# Fitting a nanobody to a Thermoprotei isomerase

How can a binder cover a surface where aromatic and aliphatic side chains lie among charged groups and exposed backbone? Burying the greasy parts tends to pay, but each polar group that loses its water needs a new partner. That is the problem posed by this site on 1-(5-phosphoribosyl)-5-[(5-phosphoribosylamino)methylideneamino] imidazole-4-carboxamide isomerase from Thermoprotei.

Target sequence: MIYIMPSIDISDGKAVKRIRGIRGSGIVVGNPIDIASKLYSDGYEYIHVVDLDAAEGRGDNENIIKEIVKIGFKWIQVGGGIRSIEKASRLLSYNVSAIVISTIFYTDTNLFRAILNSIGGEKILVAIDYNSNGNVYIAGWNRGVTTIASALDMIRNYNILGTLFTYISNEGTVKGIDRSICFYASKLDILKEYAGGVSSIEDLVYLKSCGFRFAVIGMALYQGILRGVKYV

Starting nanobody (VHH): QVQLQESGGGLVQSGGSLRLSCAASRNLFSILEMGWYRQAPGNQRELVASITSNGVTNYVDSVKGRFTISRDIAENTVYLQMNSLNPEDTAVYYCKGEIIVRGELEDYWGKGTQVTVSS

Co-folded model of the target and the binder:
């Protein structure tokens, strides 16, 4: 099975969906708590939440995250601006199921190890935000830091829950998935999640065949594409 | 490999109480949901109570107010406190976990523990 995991990106207290991560692009979707409640009532069991303000160093939306946790999802994972043991521990104290770490994984290995040792690898996903050339980005997708192959080599040094691959070239669109990611995904035996451009059942079937267990989907769900689909 | 081990079943008089425990092995894994199911002879296995990784609980109507599901995250253990037991609660009780292990999301079942409520 591959399951759909709806994505809610939060900026200035509002649910937004940016095109390719560009601030000011895309749409305002609405109130994030109302949207999460609607997704839950529609039968989605897993949710991915991104705090864009925390990611950009412009405050945080932790009060909204705390409310989303109360809704009843089996699983909530949170990314954005997780750059200290204190932040990681605080999110988990709200009963967040797992955290998604990007920037410090690539830029501060000692801090990443300290977080891993403090909270346990079963609570940690590492993000690989990559473009069509296989280059990995951080800092709101503004700074290239490595390649997919090198990121995977780094990940193999740790006992973590999994990896979220985000195809940033198509993120916030319905333009289709990066099929070439299957080459890299087949080399991992930890949890694999995919985001970016998912728009059809055929995309989900393909990702499933590559060993992905979650498809993280925003724009397609907000446009009514894949309506009623929970898994394939 | 994850293994779930139930304990705490037994014989109890009507109106009595039992506490069931379900311990998960100490391997690296992530639990999405734990639940208690029961099966009386000739019946299908039914949900009794569940608890999500976020602490949200659910109960079948017949046990609301009498049964309480809880967990100890540090010990990977889930409990079912059963109060005001009646003979209709007699069944084998099974622990179920929806668990991620080695990148796979799977359902795991315990072997079951017998609960018998005498009149």
């Amino acid at each position: 099975m591959i399951y759909i995991m709806p994505s809610i990106d939060i900026s200035d207290g509002k649910a937004v969906k940016r095109i390719r991560g560009i601030r000011g692009s895309g749409i305002v979707v609405g109130n994030p708590i109302d949207i999460a409640s609607k997704l839950y009532s529609d039968g989605y069991e897993y949710i991915h939440v991104v705090d864009l303000d925390a990611a950009e160093g412009r405050g945080d939306n932790e009060n909204i995250i705390k409310e989303i946790v109360k809704i009843g999802f089996k699983w909530i994972q949170v990314g954005g601006g997780i750059r200290s043991i204190e932040k990681a521990s605080r999110l988990l104290s709200y009963n967040v199921s797992a955290i998604v770490i990007s920037t410090i994984f690539y830029t501060d290995t000692n801090l990443f190890r300290a977080i891993l040792n403090s909270i346990g690898g079963e609570k940690i996903l590492v993000a690989i935000d990559y473009n069509s050339n296989g280059n990995v980005y951080i800092a709101g997708w503004n700074r290239g830091v490595t390649t997919i192959a090198s990121a995977l080599d780094m990940i193999r040094n740790y006992n973590i829950l999994g990896t979220l691959f985000t195809y940033i070239s198509n993120e916030g669109t319905v333009k289709g998935i990066d099929r070439s990611i299957c080459f890299y995904a087949s080399k991992l035996d930890i949890l694999k999640e995919y985001a970016g451009g998912v728009s059809s059942i055929e995309d989900l079937v393909y990702l499933k065949s590559c060993g992905f267990r979650f498809a993280v989907i925003g724009m397609a769900l907000y446009q009514g594409i894949l309506r009623g689909v929970k898994y394939v | 490999q994850v293994q779930l081990q139930e304990s705490g079943g037994g014989l109890v008089q009507s109106g009595g109480s039992l506490r069931l425990s379900c311990a998960a092995s100490r391997n690296l894994f992530s639990i999405l949901e734990m639940g208690w199911y029961r099966q009386a002879p000739g019946n299908q296995r039914e949900l009794v109570a569940s608890i999500t990784s976020n602490g949200v609980t659910n109960y079948v109507d017949s046990v609301k107010g009498r049964f309480t599901i809880s967990r100890d995250i540090a010990e990977n253990t889930v409990y079912l406190q059963m109060n005001s037991l009646n003979p209709e609660d007699t069944a084998v009780y099974y622990c179920k976990g929806e668990i991620i292990v080695r990148g796979e999301l799977e359902d795991y079942w315990g072997k079951g523990t017998q609960v018998t409520v005498s009149s």

All structures and binding outcomes here come from computation, and none has been measured. Residues are numbered sequentially along each chain, not by an antibody scheme. Each candidate carries mutations in the binder and is compared with the reference, the best design so far.

## CDR3 beside target R213

Can you tell whether E104L improves or worsens binding?

Result: It worsens predicted binding. The binder's E104, in CDR3, forms a salt bridge with target R213, whereas leucine only grazes that arginine. The lost charge pairing is the likely cost, and glutamate stays.

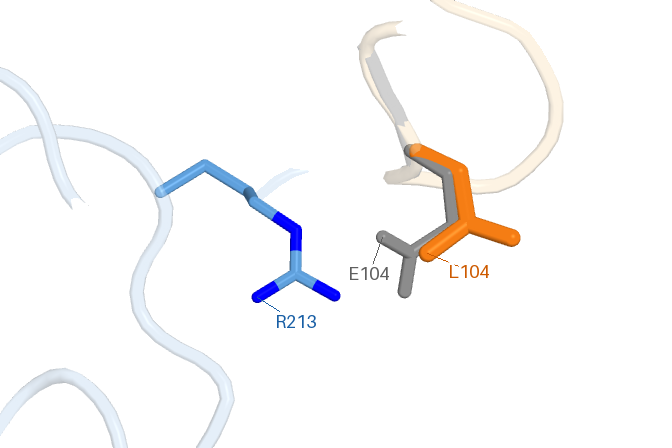
E104L beside target R213, with the old side chain in gray, the new one in orange and the target in blue. In every panel, a dashed line is a polar contact in that particular model; the text goes by what most predictions agree on, which may be fewer bonds.

Is it true or false that E104W makes the nanobody a weaker binder?

Result: True, it is predicted to be far weaker. Tryptophan cannot replace the salt bridge either, and its bulk may be hard to accommodate. The model cannot place this candidate reliably, so there are no new contacts to inspect.

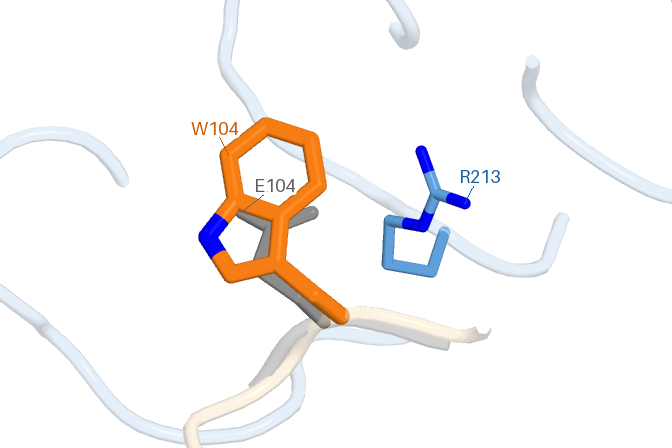
E104W beside target R213.

## CDR1 and CDR2 on the target surface

What does L28F do to binding?

Result: It enhances predicted binding, and this candidate becomes the reference. In CDR1, leucine rests against target E122 and N159. Phenylalanine keeps those neighbours and also reaches target G121, I160 and L161, suggesting that the larger, flat ring fills this patch more completely.

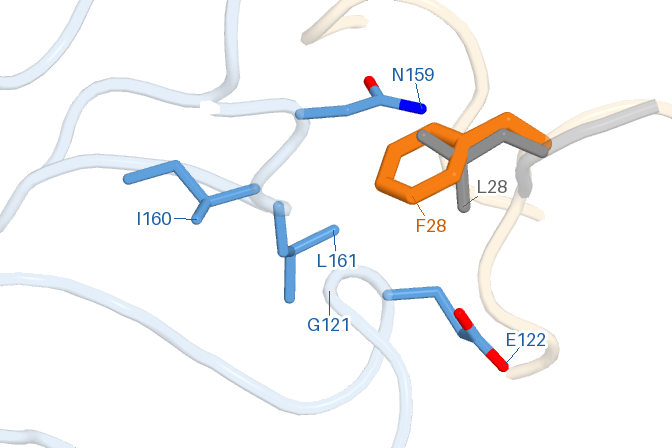
L28F with target G121, E122, N159, I160 and L161.

In what direction, if any, does F28Y+S30R+I31K+N54D move binding?

Result: Sharply downward in the prediction. In the reference, CDR1's S30 lies against target W75 and hydrogen-bonds to the backbone of target E122, while I31 hardly contacts the target. CDR2's N54 hydrogen-bonds to target S97 and the backbone of N95. New charges may disturb this arrangement, but the candidate has no dependable modelled pose, and no single mutation can be blamed.

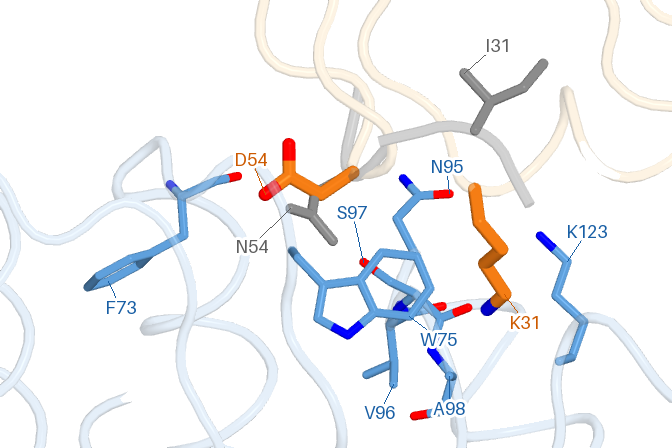
N54D and I31K laid onto the reference pose, with target residues including W75, N95, S97 and K123.

Does N54T weaken the interaction?

Result: No, the modelled interaction tightens, and T54 joins F28 in the reference. This CDR2 position gives up its hydrogen bonds to target N95 and S97 for one to the backbone of target F73. It keeps contact with target I76 and adds V69. Threonine's hydroxyl and methyl plausibly suit a spot where backbone lies beside aliphatic side chains. Binder S30 also gains contact with target L161, and binder T52 with target F73.

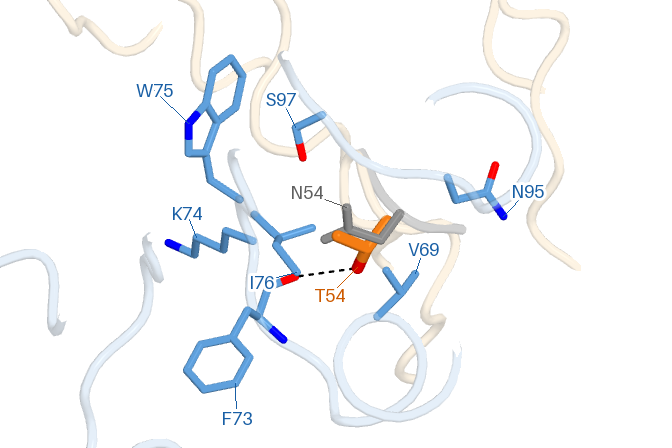
N54T with target residues including V69, F73, I76, N95 and S97.

## CDR3 near target D189

Does R102E improve or worsen binding?

Result: Neither; it looks neutral in the model, so R102 stays. Both side chains merely brush target D189, which may explain why this CDR3 position tolerates a charge reversal.

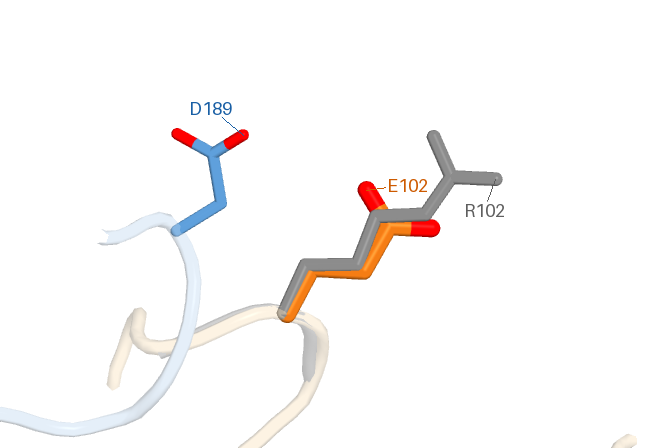
R102E near target D189.

## The patch around target N159

True or false: does F28Y make a weaker binder?

Result: True, predicted binding is weaker. Phenylalanine covers the patch formed by target G121, E122 and N159 through L161, but tyrosine makes only glancing contact with N159. The added hydroxyl may keep the ring from settling there. Binder T52 and L105 also lose contacts, although T54 gains one with target W75.

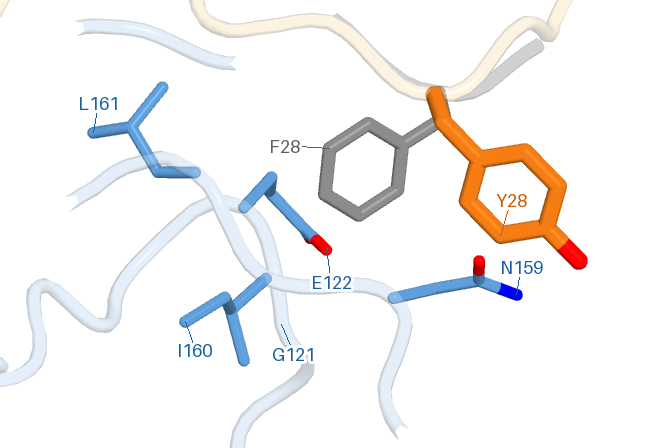
F28Y with target G121, E122, N159, I160 and L161.

What effect does F28N have on binding?

Result: It impairs computed binding. The ring's broad contact shrinks to a light touch on target E122, and binder S30 and L105 lose contact with target L161 and Y3, respectively. Asparagine is probably too small and polar for this patch.

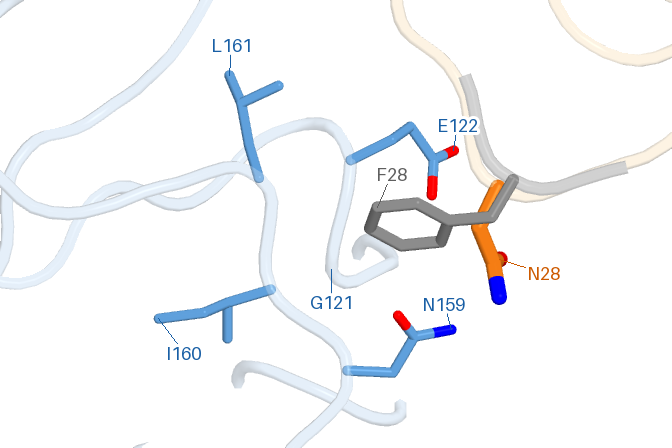
F28N with target G121, E122, N159, I160 and L161.

Which way, if any, does F28L+F29L+T52V+V56G move binding?

Result: Predicted binding stays about level, and the reference is kept. In CDR1, L28 loses target I160 and L161, while position 29 remains peripheral. In CDR2, V52 keeps target K74 but loses F73, and G56 lets go of target G72. Binder E98 gains packing against target K74, but other contacts fade. Since leucine alone fares worse than phenylalanine at position 28, something may compensate, though the contacts do not show what.

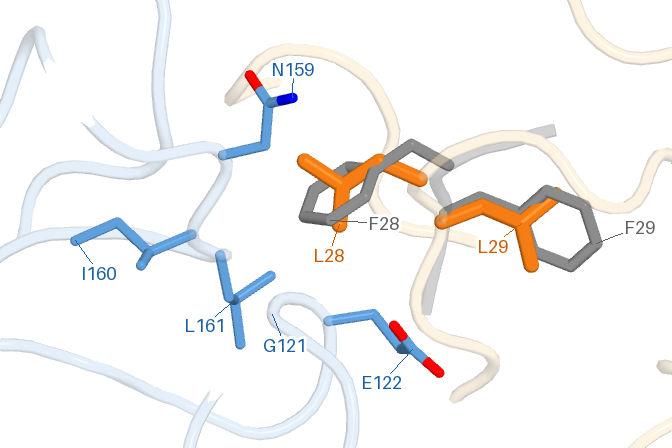
F28L and F29L with target G121, E122, N159, I160 and L161.

## Around target Y46, K74 and W75

Does L32D weaken the interaction?

Result: Yes, and the predicted loss is large. CDR1's L32 lies against the rings of target Y46 and W75. Aspartate instead hydrogen-bonds to Y46 and forms a salt bridge with target R213. The binder shifts: its F29 and I31 gain contacts, but F28 leaves target G121, E122 and N159. The new polar bonds apparently cannot repay the lost packing.

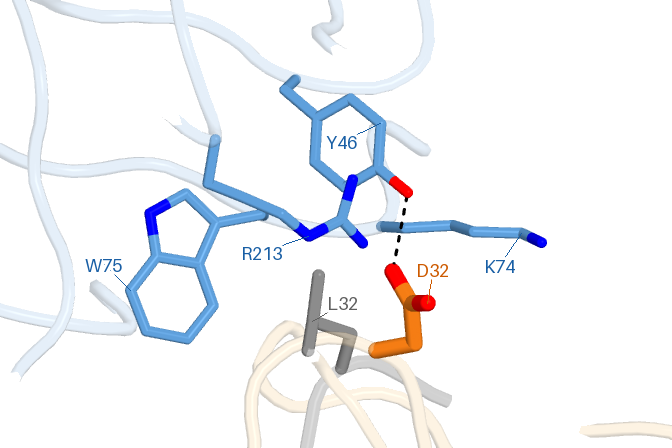
L32D with target Y46, K74, W75 and R213.

Can you tell whether F28V+F29Y+E33D+I100L improves or worsens binding?

Result: It greatly worsens predicted binding. In CDR1, V28 retains only target N159, Y29 remains peripheral, and the shorter D33 touches target K74 without glutamate's salt bridge. In CDR3, L100 keeps target L191 but loses W75 and L161. Even chemically similar replacements can change reach and shape, though their separate costs are unknown here.

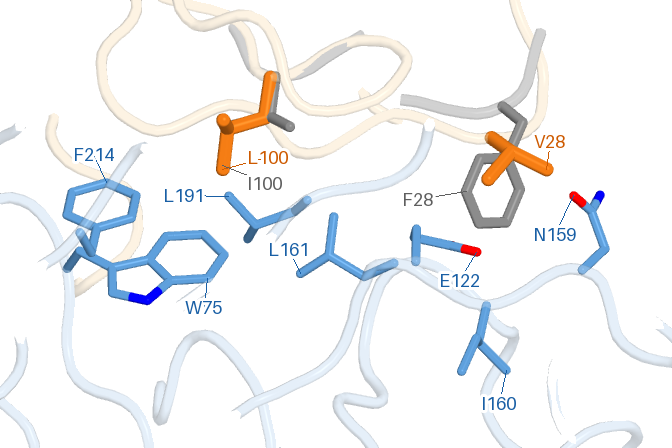
F28V and I100L with target residues including W75, N159, L161 and L191.

Is it true or false that L32I+V56A+N58K+E106D makes a weaker binder?

Result: False, it is predicted to be stronger, and all four mutations enter the reference. I32 keeps target Y46 and W75 and adds K74, while A56 still meets target G72. Positions 58 in CDR2 and 106 in CDR3 make no stable contact before or after.

Nearby, binder T52 trades packing against target F73 for a hydrogen bond to its backbone, S53 gains a backbone-to-backbone bond with target K74, and T54 reaches target W75. Binder S30 and L105 lose some packing. A better-seated CDR2 may explain the gain, but no mutation can be credited alone.

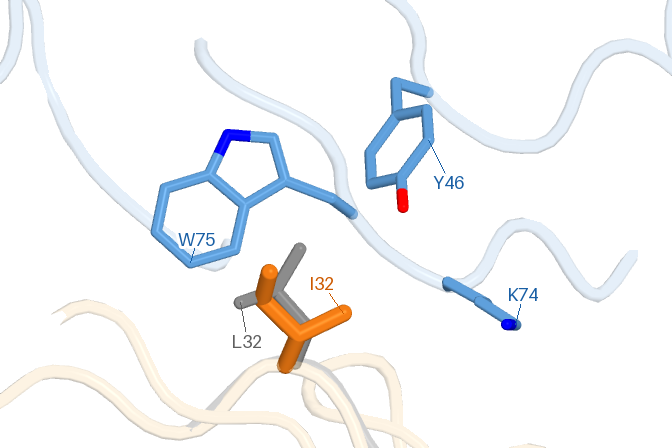
L32I with target Y46, K74 and W75.

What does I32W do to binding?

Result: It severely impairs modelled binding. Tryptophan keeps target Y46 and W75 and reaches L191 and F214, but leaves K74. Despite added packing elsewhere, binder S30, T52 and framework residue R71 lose hydrogen bonds to target E122, F73 and N95, respectively. The bulky ring probably wins its contacts by displacing its neighbours.

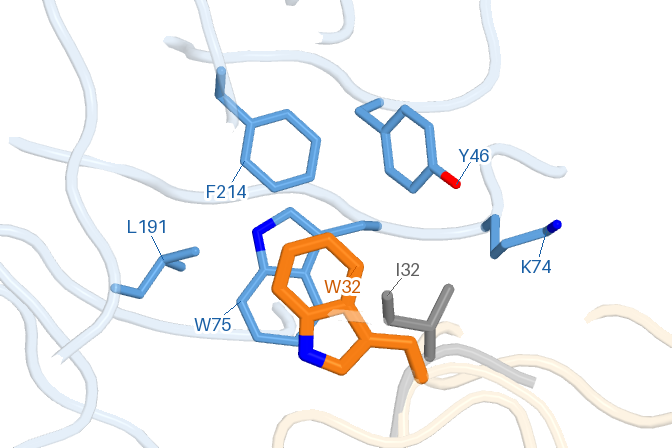
I32W with target Y46, K74, W75, L191 and F214.

## The backbone around target K74 and its flanks

In what direction, if any, does S53G+T54S+I100F+G103D move binding?

Result: Steeply downward, the model predicts. In CDR2, G53 loses the hydrogen bonds to target K74 and S97, while S54 keeps its bond to target F73 but loses W75 and I76. In CDR3, F100 exchanges target W75 and L161 for R213 and F214, which binder L105 loses. D103 makes closer contacts than glycine, including a salt bridge with target K192. The combined losses seem to outweigh those gains.

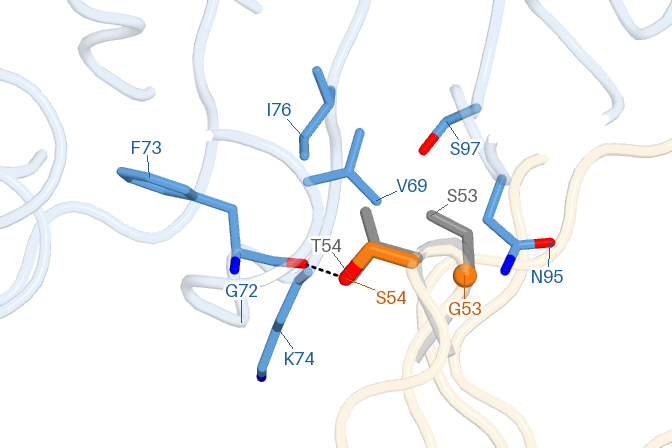
T54S and S53G with target residues including F73, K74, I76, N95 and S97.

Does I31V weaken the interaction?

Result: No, the predicted interaction is essentially unaffected, and I31 stays. Either side chain at this CDR1 position only skims target W75, so trimming it probably removes little from the interface.

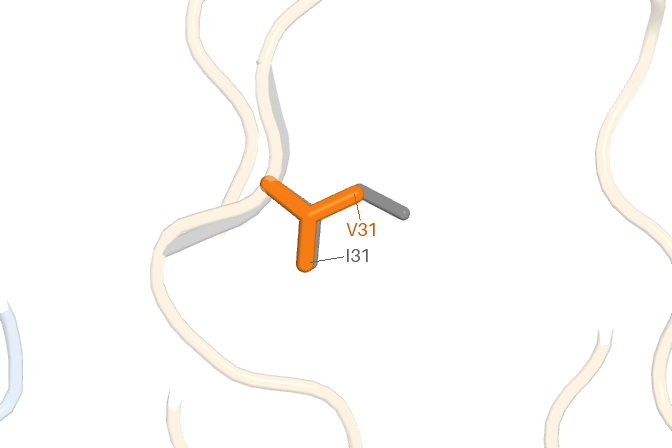
I31V, with no target residue close enough to be drawn.

Does S53R improve or worsen binding?

Result: It worsens predicted binding. Serine hydrogen-bonds to target S97 and the backbone of target K74. Arginine contacts target W75 and bonds to the S97 backbone, but gives up the K74 bonds and brings positive charge near target K123. Binder T52 also loses its bond to target F73. Both repulsion and the broken network plausibly contribute.

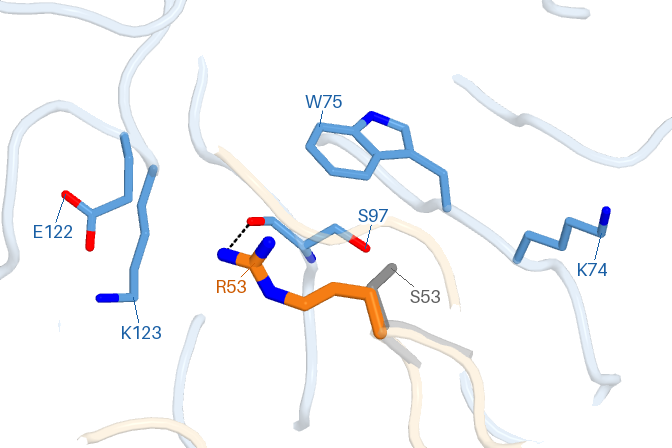
S53R with target K74, W75, S97, E122 and K123.

## The whole interface

The best design is L28F+L32I+N54T+V56A+N58K+E106D. It is predicted to bind far better than the starting nanobody, and its interface is modelled with confidence.

Final sequence: QVQLQESGGGLVQSGGSLRLSCAASRNFFSIIEMGWYRQAPGNQRELVASITSTGATKYVDSVKGRFTISRDIAENTVYLQMNSLNPEDTAVYYCKGEIIVRGELDDYWGKGTQVTVSS

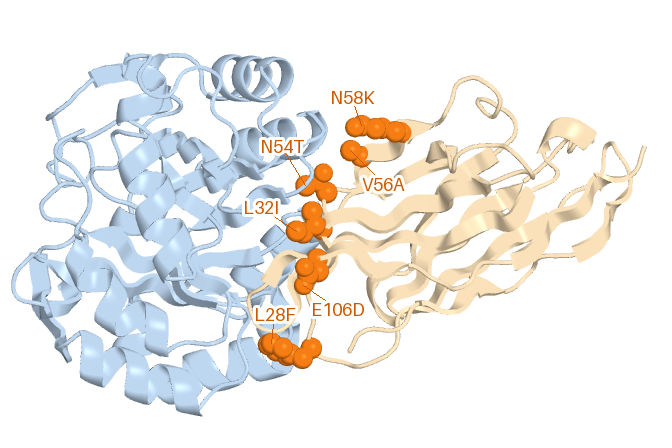
The final complex, with the target in pale blue, the binder in pale orange and side chains that differ from the start as orange spheres.

What does this target want from a binder? In CDR1, the predictions favor phenylalanine at 28, spanning the patch from target G121 to L161, and a medium aliphatic side chain at 32, against target Y46 and W75. In CDR2, they favor small hydroxyl-bearing residues along the backbone of target F73 and K74, especially serine at 53 and threonine at 54.

They also favor glutamate at binder position 104, opposite target R213. Binder E33 and E98 pair with target K74, and binder I100 and L105 cover hydrophobic surface, though none of these is tested alone. Binder positions 31 and 102 tolerate the single mutations tried.

The predictions argue against polar groups at 28, aspartate or tryptophan at 32, arginine at 53 and hydrophobic replacements at 104. Across the site, they favor added contact that leaves the surrounding packing and hydrogen bonds largely in place.